The target is the PASTA domain-containing protein from Microbaculum marinum.

Target sequence: MPIRSTGIVLATLAGVTIPMCNASAALAPEYDRARQFAAVAEDGDVAAALADHGLIDRIEWMEDLTYKVWSQNCFVLVTLAPVPPKDGMVGATDYDPAPGTVECE

Starting minibinder: GSLSAKEIKEKLRELLYQLMEENSLKGPVTKMIFERISVDGKIEFRLILSRNPDDERPVSIIRAPAQ

Co-folded model of the target and the binder:
Amino acid sequence: MPIRSTGIVLATLAGVTIPMCNASAALAPEYDRARQFAAVAEDGDVAAALADHGLIDRIEWMEDLTYKVWSQNCFVLVTLAPVPPKDGMVGATDYDPAPGTVECE
Amino acid sequence: GSLSAKEIKEKLRELLYQLMEENSLKGPVTKMIFERISVDGKIEFRLILSRNPDDERPVSIIRAPAQ
């Protein structure tokens, strides 16, 4: 019994490898880190977490998306969640800070 | 927002602008610290940036006084 499986389905896309991830506003790591500092400094929940201990007086980058924020001898670790641009807008990634537990030394 | 967040936002943008004008953000960074400190009874803001963890000296210290 000869096998005559011809013309099954060509279906595959034309092997399109067009990288459509351009238009990303990816910044050099140092510039994106500066935007992350701004997000931490502007966040109301971070400020509220430390409010009983005074004004924020130091923000340190610890590692990727992780910042240590101080008021006097107390600190909170803040993690940033990336937020992609909405509604097809072109732009840099935004960040949503989430403060952890306050620790005092 | 709190007064501290407003002060930091304003001074952070000022210090970042200075770094960009100096092209000081070029290349990898291993340390970046914003701080609000008292120096001789006057408040100032600093941005401290280092590119080499083995070098104790910061690469850049940019200062701006409080209002």

All structures and binding changes here are computed predictions, not laboratory measurements.

## Step 1

How would Phe34Val change the starting binder's engagement with the target?

It weakens predicted engagement. Either residue, on the binder's first strand, touches target Phe37 and forms a backbone hydrogen bond with target Ile59, but the smaller valine probably fills the space less well. The binder's helix also loses contact with target Leu55 and Ile56, despite gains elsewhere. The starting design remains the template for further mutations.

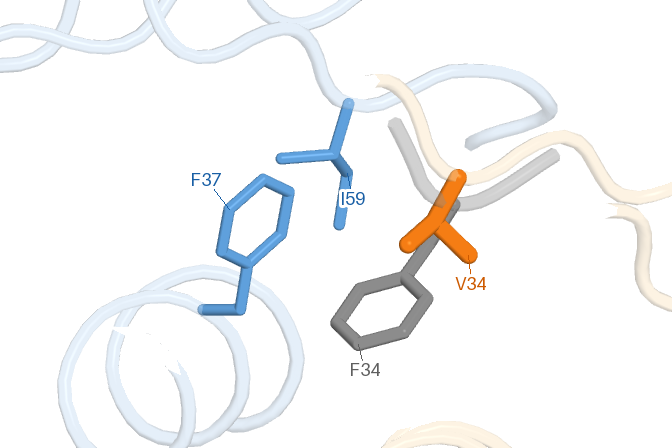
Phe34Val, with the old side chain gray, the new one orange, and target Phe37 and Ile59 blue. Dashes in these pictures mark polar contacts in a single prediction; the discussion ignores those that don't recur across predictions.

## Step 2

Does Ser4Met + Leu16Met retain, exceed or fall short of the template's binding?

It is predicted to retain it. On the binder's helix, position 4 still meets target Leu55, while Met16 keeps target Ala34 and adds Glu30. The extra reach brings no evident benefit, so the template stays.

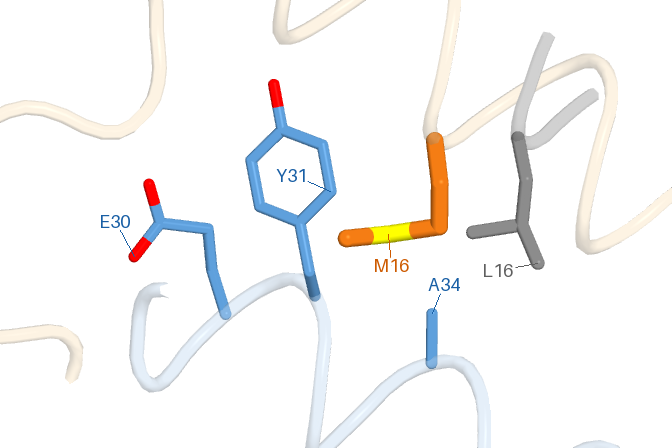
Leu16Met beside target Glu30, Tyr31 and Ala34.

## Step 3

Does Ser4Tyr leave binding better or worse?

Neither; modelled binding is about equal. Tyrosine rests against target Leu55 as serine does, suggesting that bulk adds little here. Serine is kept.

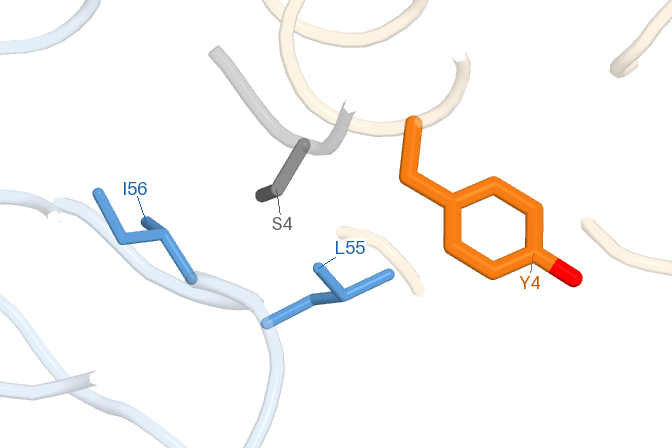
Ser4Tyr with target Leu55 and Ile56.

## Step 4

True or false: Leu16Phe makes a weaker binder?

False; predicted binding is stronger. Leucine contacts only target Ala34, whereas phenylalanine also reaches Arg33 and Phe37. The pose shifts, and binder Met20 gains target Glu30. The broad aromatic ring probably covers this face of the target helix more fully. This becomes the template.

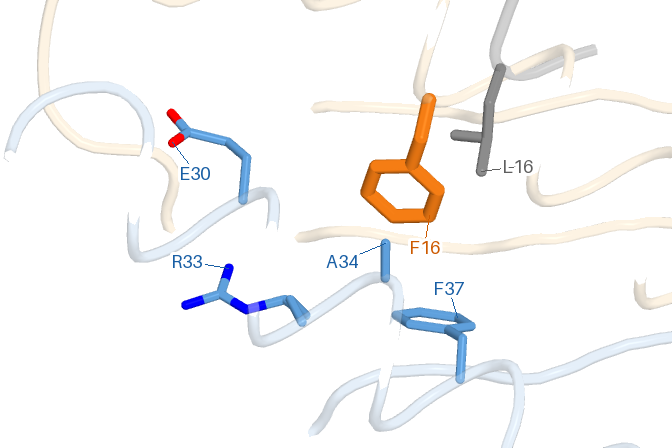
Leu16Phe among target Glu30, Arg33, Ala34 and Phe37.

## Step 5

Is Leu12Ile + Met20Arg likely to make the binder stickier?

No, it is predicted to be less sticky and is dropped. On the binder's helix, Ile12 preserves the contact with target Phe37, but Arg20 only grazes target Tyr31, where methionine lies against both Glu30 and Tyr31. That lost packing may matter, though neither mutation is tested alone.

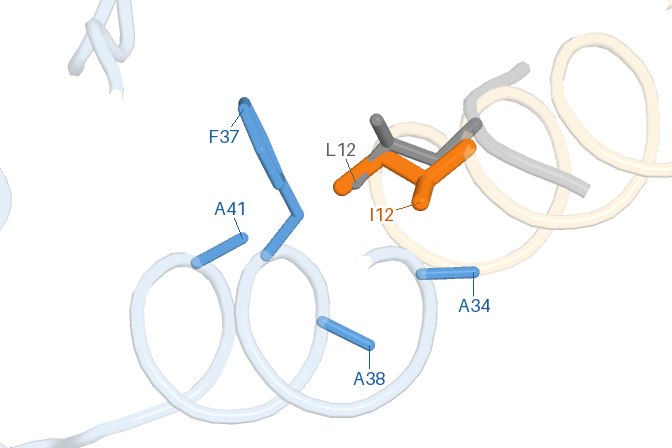
Leu12Ile with target Ala34, Phe37, Ala38 and Ala41.

## Step 6

How would Ser4Glu change engagement?

Computed engagement is essentially unchanged, and the template stays. Glutamate meets target Leu55 just as serine, methionine and tyrosine do, so this position appears tolerant of both size and negative charge.

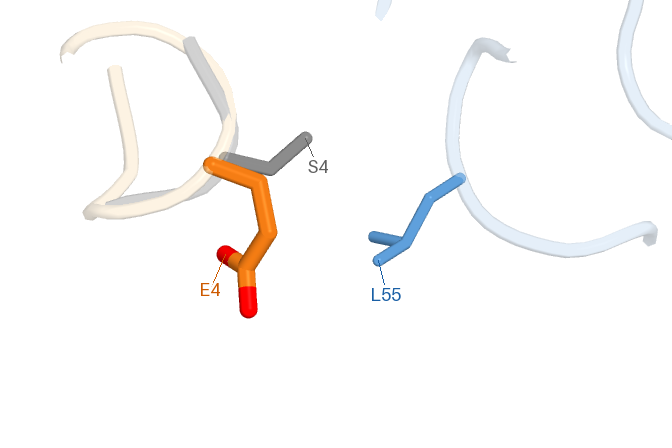
Ser4Glu beside target Leu55.

## Step 7

Does Ile8Arg match, exceed or fall short of the template?

Its predicted binding falls short, so it is discarded. Isoleucine, on the binder's helix, sits against target Ala41 and Ile56. Arginine instead forms a salt bridge with target Glu42, and the pose shifts. Binder Lys9 loses its own bridge to that glutamate, and binder Leu12 leaves target Phe37. The charged side chain seems to sacrifice nonpolar packing merely to replace an existing ion pair.

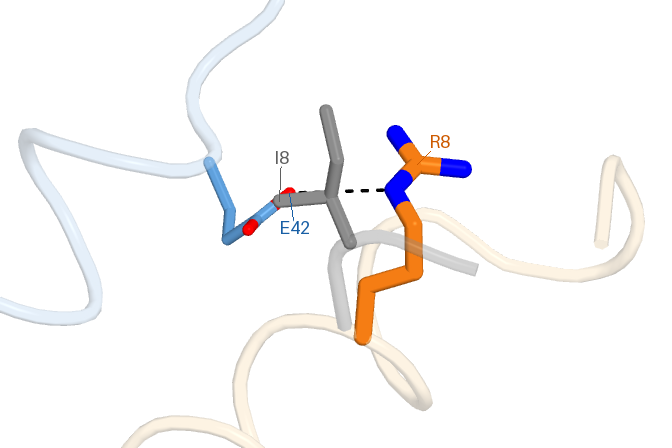
Ile8Arg near target Glu42, with the old binder laid onto the new pose.

## Step 8

Is binding better or worse with Phe16Tyr + Ile33Asn?

Far worse, by prediction, and neither is kept. Binder Tyr16 holds target Ala34 but loses Arg33 and Phe37. On the binder's first strand, Asn33 holds target Glu60 but loses Arg58. Both mutations add polarity where hydrophobic packing seems useful, and their effects cannot be separated.

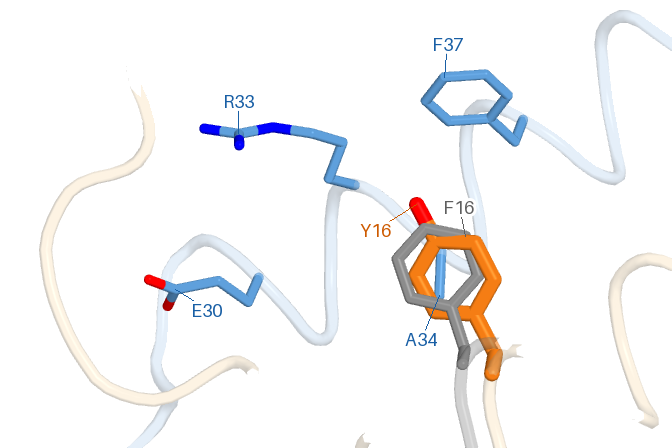
Phe16Tyr with target Glu30, Arg33, Ala34 and Phe37.

## Step 9

True or false: Leu12Ile + Val29Ile weakens binding?

False; predicted binding barely shifts, and the template stands. Binder position 12 still contacts target Phe37, and binder loop position 29 still just brushes target Trp61. Ile12 looks tolerable here, which hints that Met20Arg contributes to the loss in step 5.

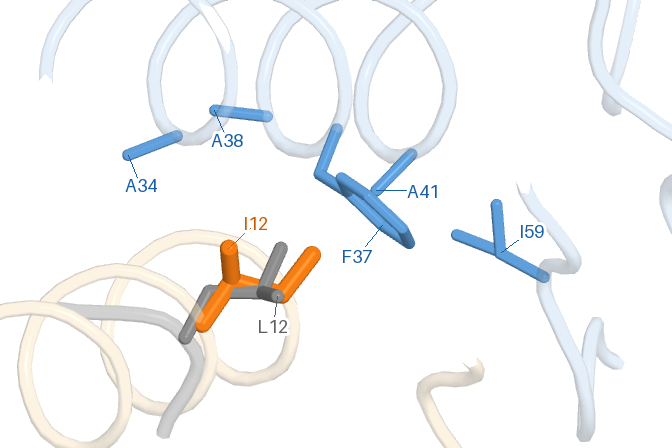
Leu12Ile amid target Ala34, Phe37, Ala38, Ala41 and Ile59.

## Step 10

Is Val29Asp + Lys31Tyr + Met32His likely to increase stickiness?

No, it is expected to be far less sticky and is rejected. In the template, Val29 and Lys31 skim target Trp61, while Met32 hydrogen-bonds to its backbone and nestles against target Arg33, Phe37 and Trp61. Replacing that flexible, nonpolar methionine may be costly, but the variant cannot be placed reliably on the target, leaving the cause unresolved.

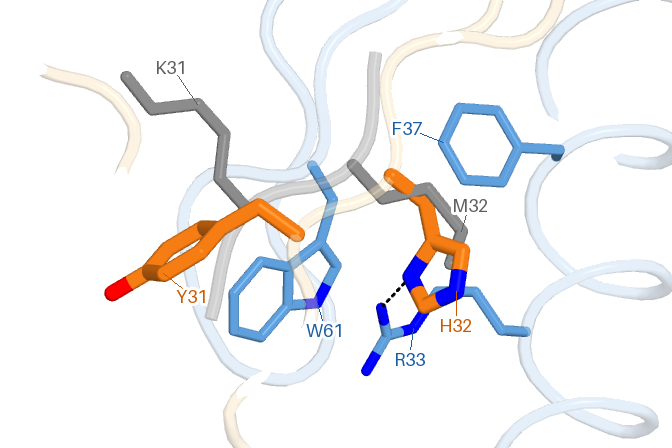
Met32His and Lys31Tyr with target Arg33, Phe37 and Trp61.

## Step 11

What does Thr30Lys + Val39Ile + Ser50Glu do to engagement?

It strengthens modelled engagement, and all three strand mutations enter the template. Binder Lys30 lightly touches target Met62 as well as Trp61, which threonine already brushes. Binder positions 39 and 50 make no lasting target contact before or after. The benefit may be indirect, since binder Lys31 now settles against target Glu60 and Met62, but no single mutation can take the credit.

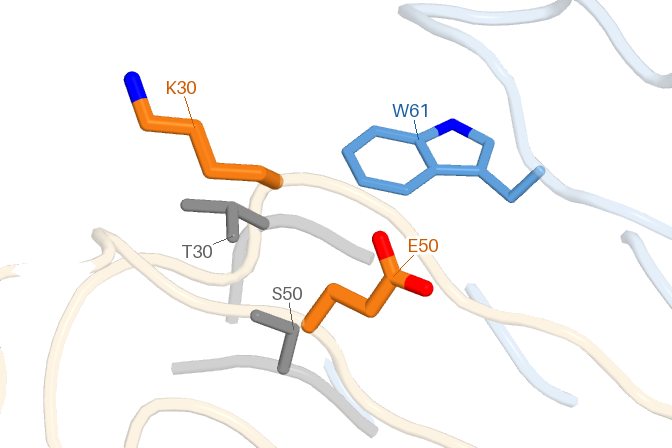
Thr30Lys and Ser50Glu, shown with target Trp61.

## Step 12

Does Ile8Leu + Leu25Phe retain, exceed or fall short of the template's binding?

It is predicted to exceed it, and both are carried forward. Binder Leu8 preserves the nonpolar contacts with target Ala41 and Ile56. In the binder's loop, Phe25 keeps target Glu30 and adds Pro29. Aromatic rings often pack well against proline, although a better fit at position 8 could also explain the gain.

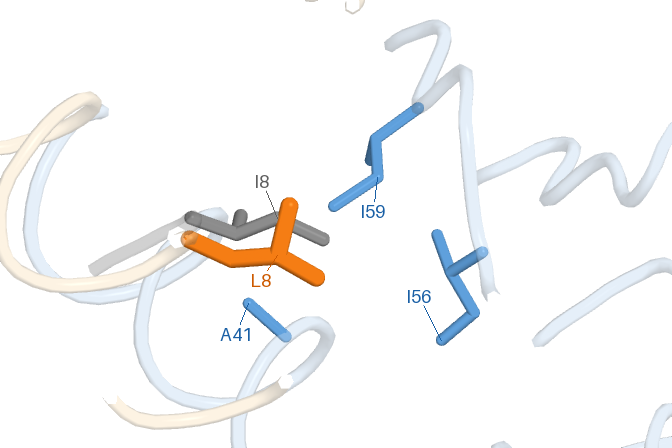
Ile8Leu beside target Ala41, Ile56 and Ile59.

## Step 13

Does Pro58Lys leave binding better or worse?

Predicted binding is far worse, so proline stays. This binder loop residue has no stable target contact, whereas lysine forms a salt bridge with target Glu60 in a different pose. Proline's rigidity may support the binder's shape, or the new charge may favor a poorer arrangement.

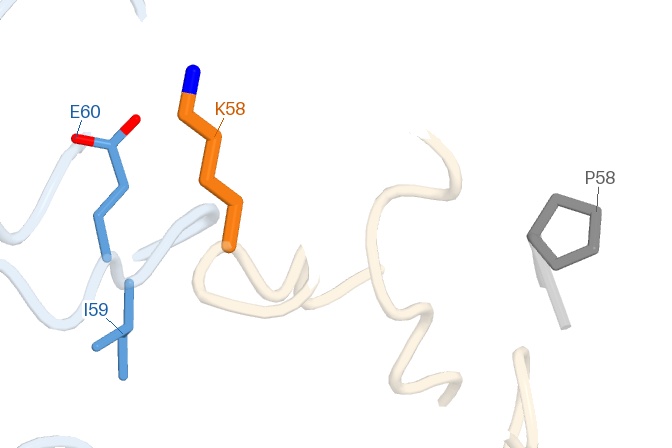
Pro58Lys near target Ile59 and Glu60, with the old binder laid onto the new pose.

## Step 14

True or false: Tyr17Glu + Ser24Lys + Ala64Gln makes a weaker binder?

False; computed binding hardly moves, and the template is unchanged. These positions, in the binder's helix, a loop and the third strand, make no persistent target contact in either version, which probably explains their tolerance.

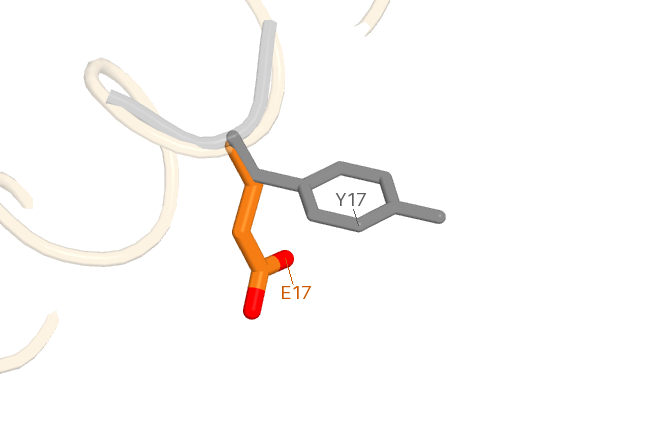
Tyr17Glu, with no target residue close enough to draw.

## Step 15

Would Leu8His + Leu12Ile + Glu35Asp make the binder stickier?

No, it is modelled as much less sticky and is set aside. Binder His8 trades packing against target Ala41 and Ile56 for a hydrogen bond to the latter's backbone. Binder Ile12 and Asp35 keep target Phe37 and Arg58 respectively, while binder Lys31 loses target Met62. As in step 7, polarity at position 8 is a plausible cause, though here it is not isolated.

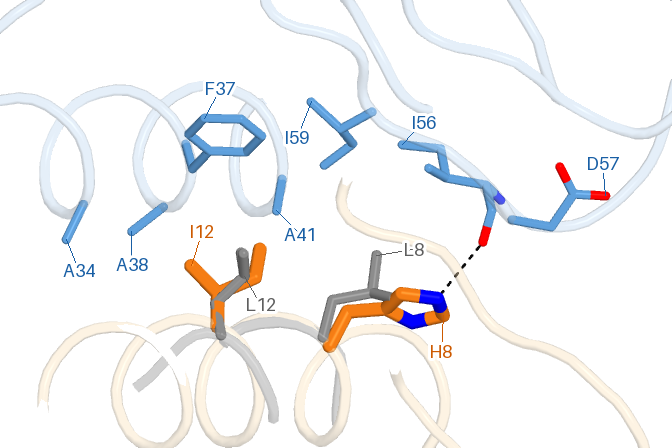
Leu12Ile and Leu8His with target residues including Phe37, Ala41 and Ile56.

## Step 16

How would Met20Arg + Phe25Leu + Lys42Phe change engagement?

Predicted engagement stays about level, and the template is kept. Binder Arg20 loses target Tyr31 and only grazes Glu30, binder Leu25 loses target Pro29, and position 42 on the binder's second strand still has no steady partner. The contacts do not explain why these losses are tolerated, which cautions against blaming Met20Arg alone for step 5.

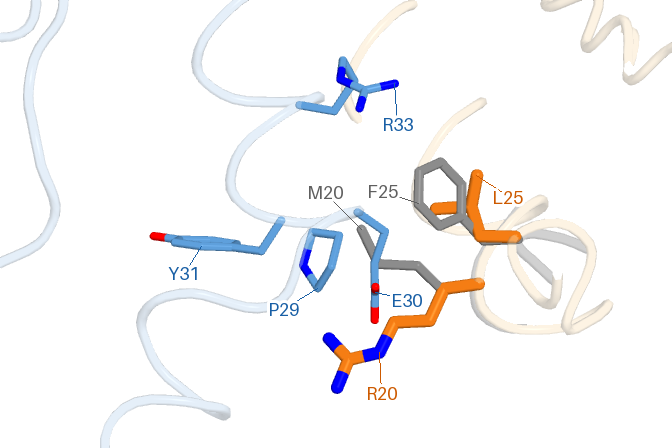
Phe25Leu and Met20Arg with target Pro29, Glu30, Tyr31 and Arg33.

## What the predictions favor

The best design comes from step 12 and carries Ile8Leu + Leu16Phe + Leu25Phe + Thr30Lys + Val39Ile + Ser50Glu. Its interface is confidently modelled, and its predicted binding is far better than the starting binder's.

Final sequence: GSLSAKELKEKLRELFYQLMEENSFKGPVKKMIFERISIDGKIEFRLILERNPDDERPVSIIRAPAQ

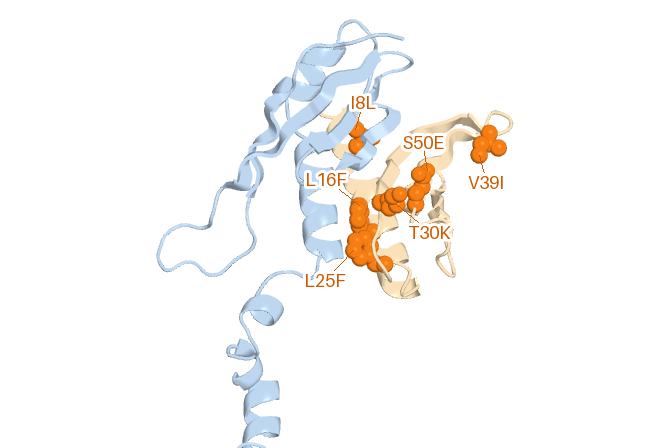
The final complex, with the target pale blue, the binder pale orange and side chains that differ from the start as orange spheres.

The predictions favor a binder that pairs with the target's strand and covers the neighboring helix with nonpolar side chains. Binder Met32, Phe34 and Arg36 make backbone hydrogen bonds with target Trp61, Ile59 and Asp57 respectively, while binder Leu12, Phe16, Met32 and Phe34 surround target Phe37. Binder Lys9 and Lys31 add salt bridges to target Glu42 and Glu60.

The clearest preferences in the binder are phenylalanine at 16 and 34, an aliphatic residue at 8, and proline at 58. Combined mutations give more tentative support to hydrophobic residues at 20, 25, 32 and 33, while position 4 accepts varied side chains. The predictions argue against shrinking Phe34, putting polar groups into the nonpolar patch, or gaining a salt bridge or hydrogen bond at the expense of the existing packing and pose.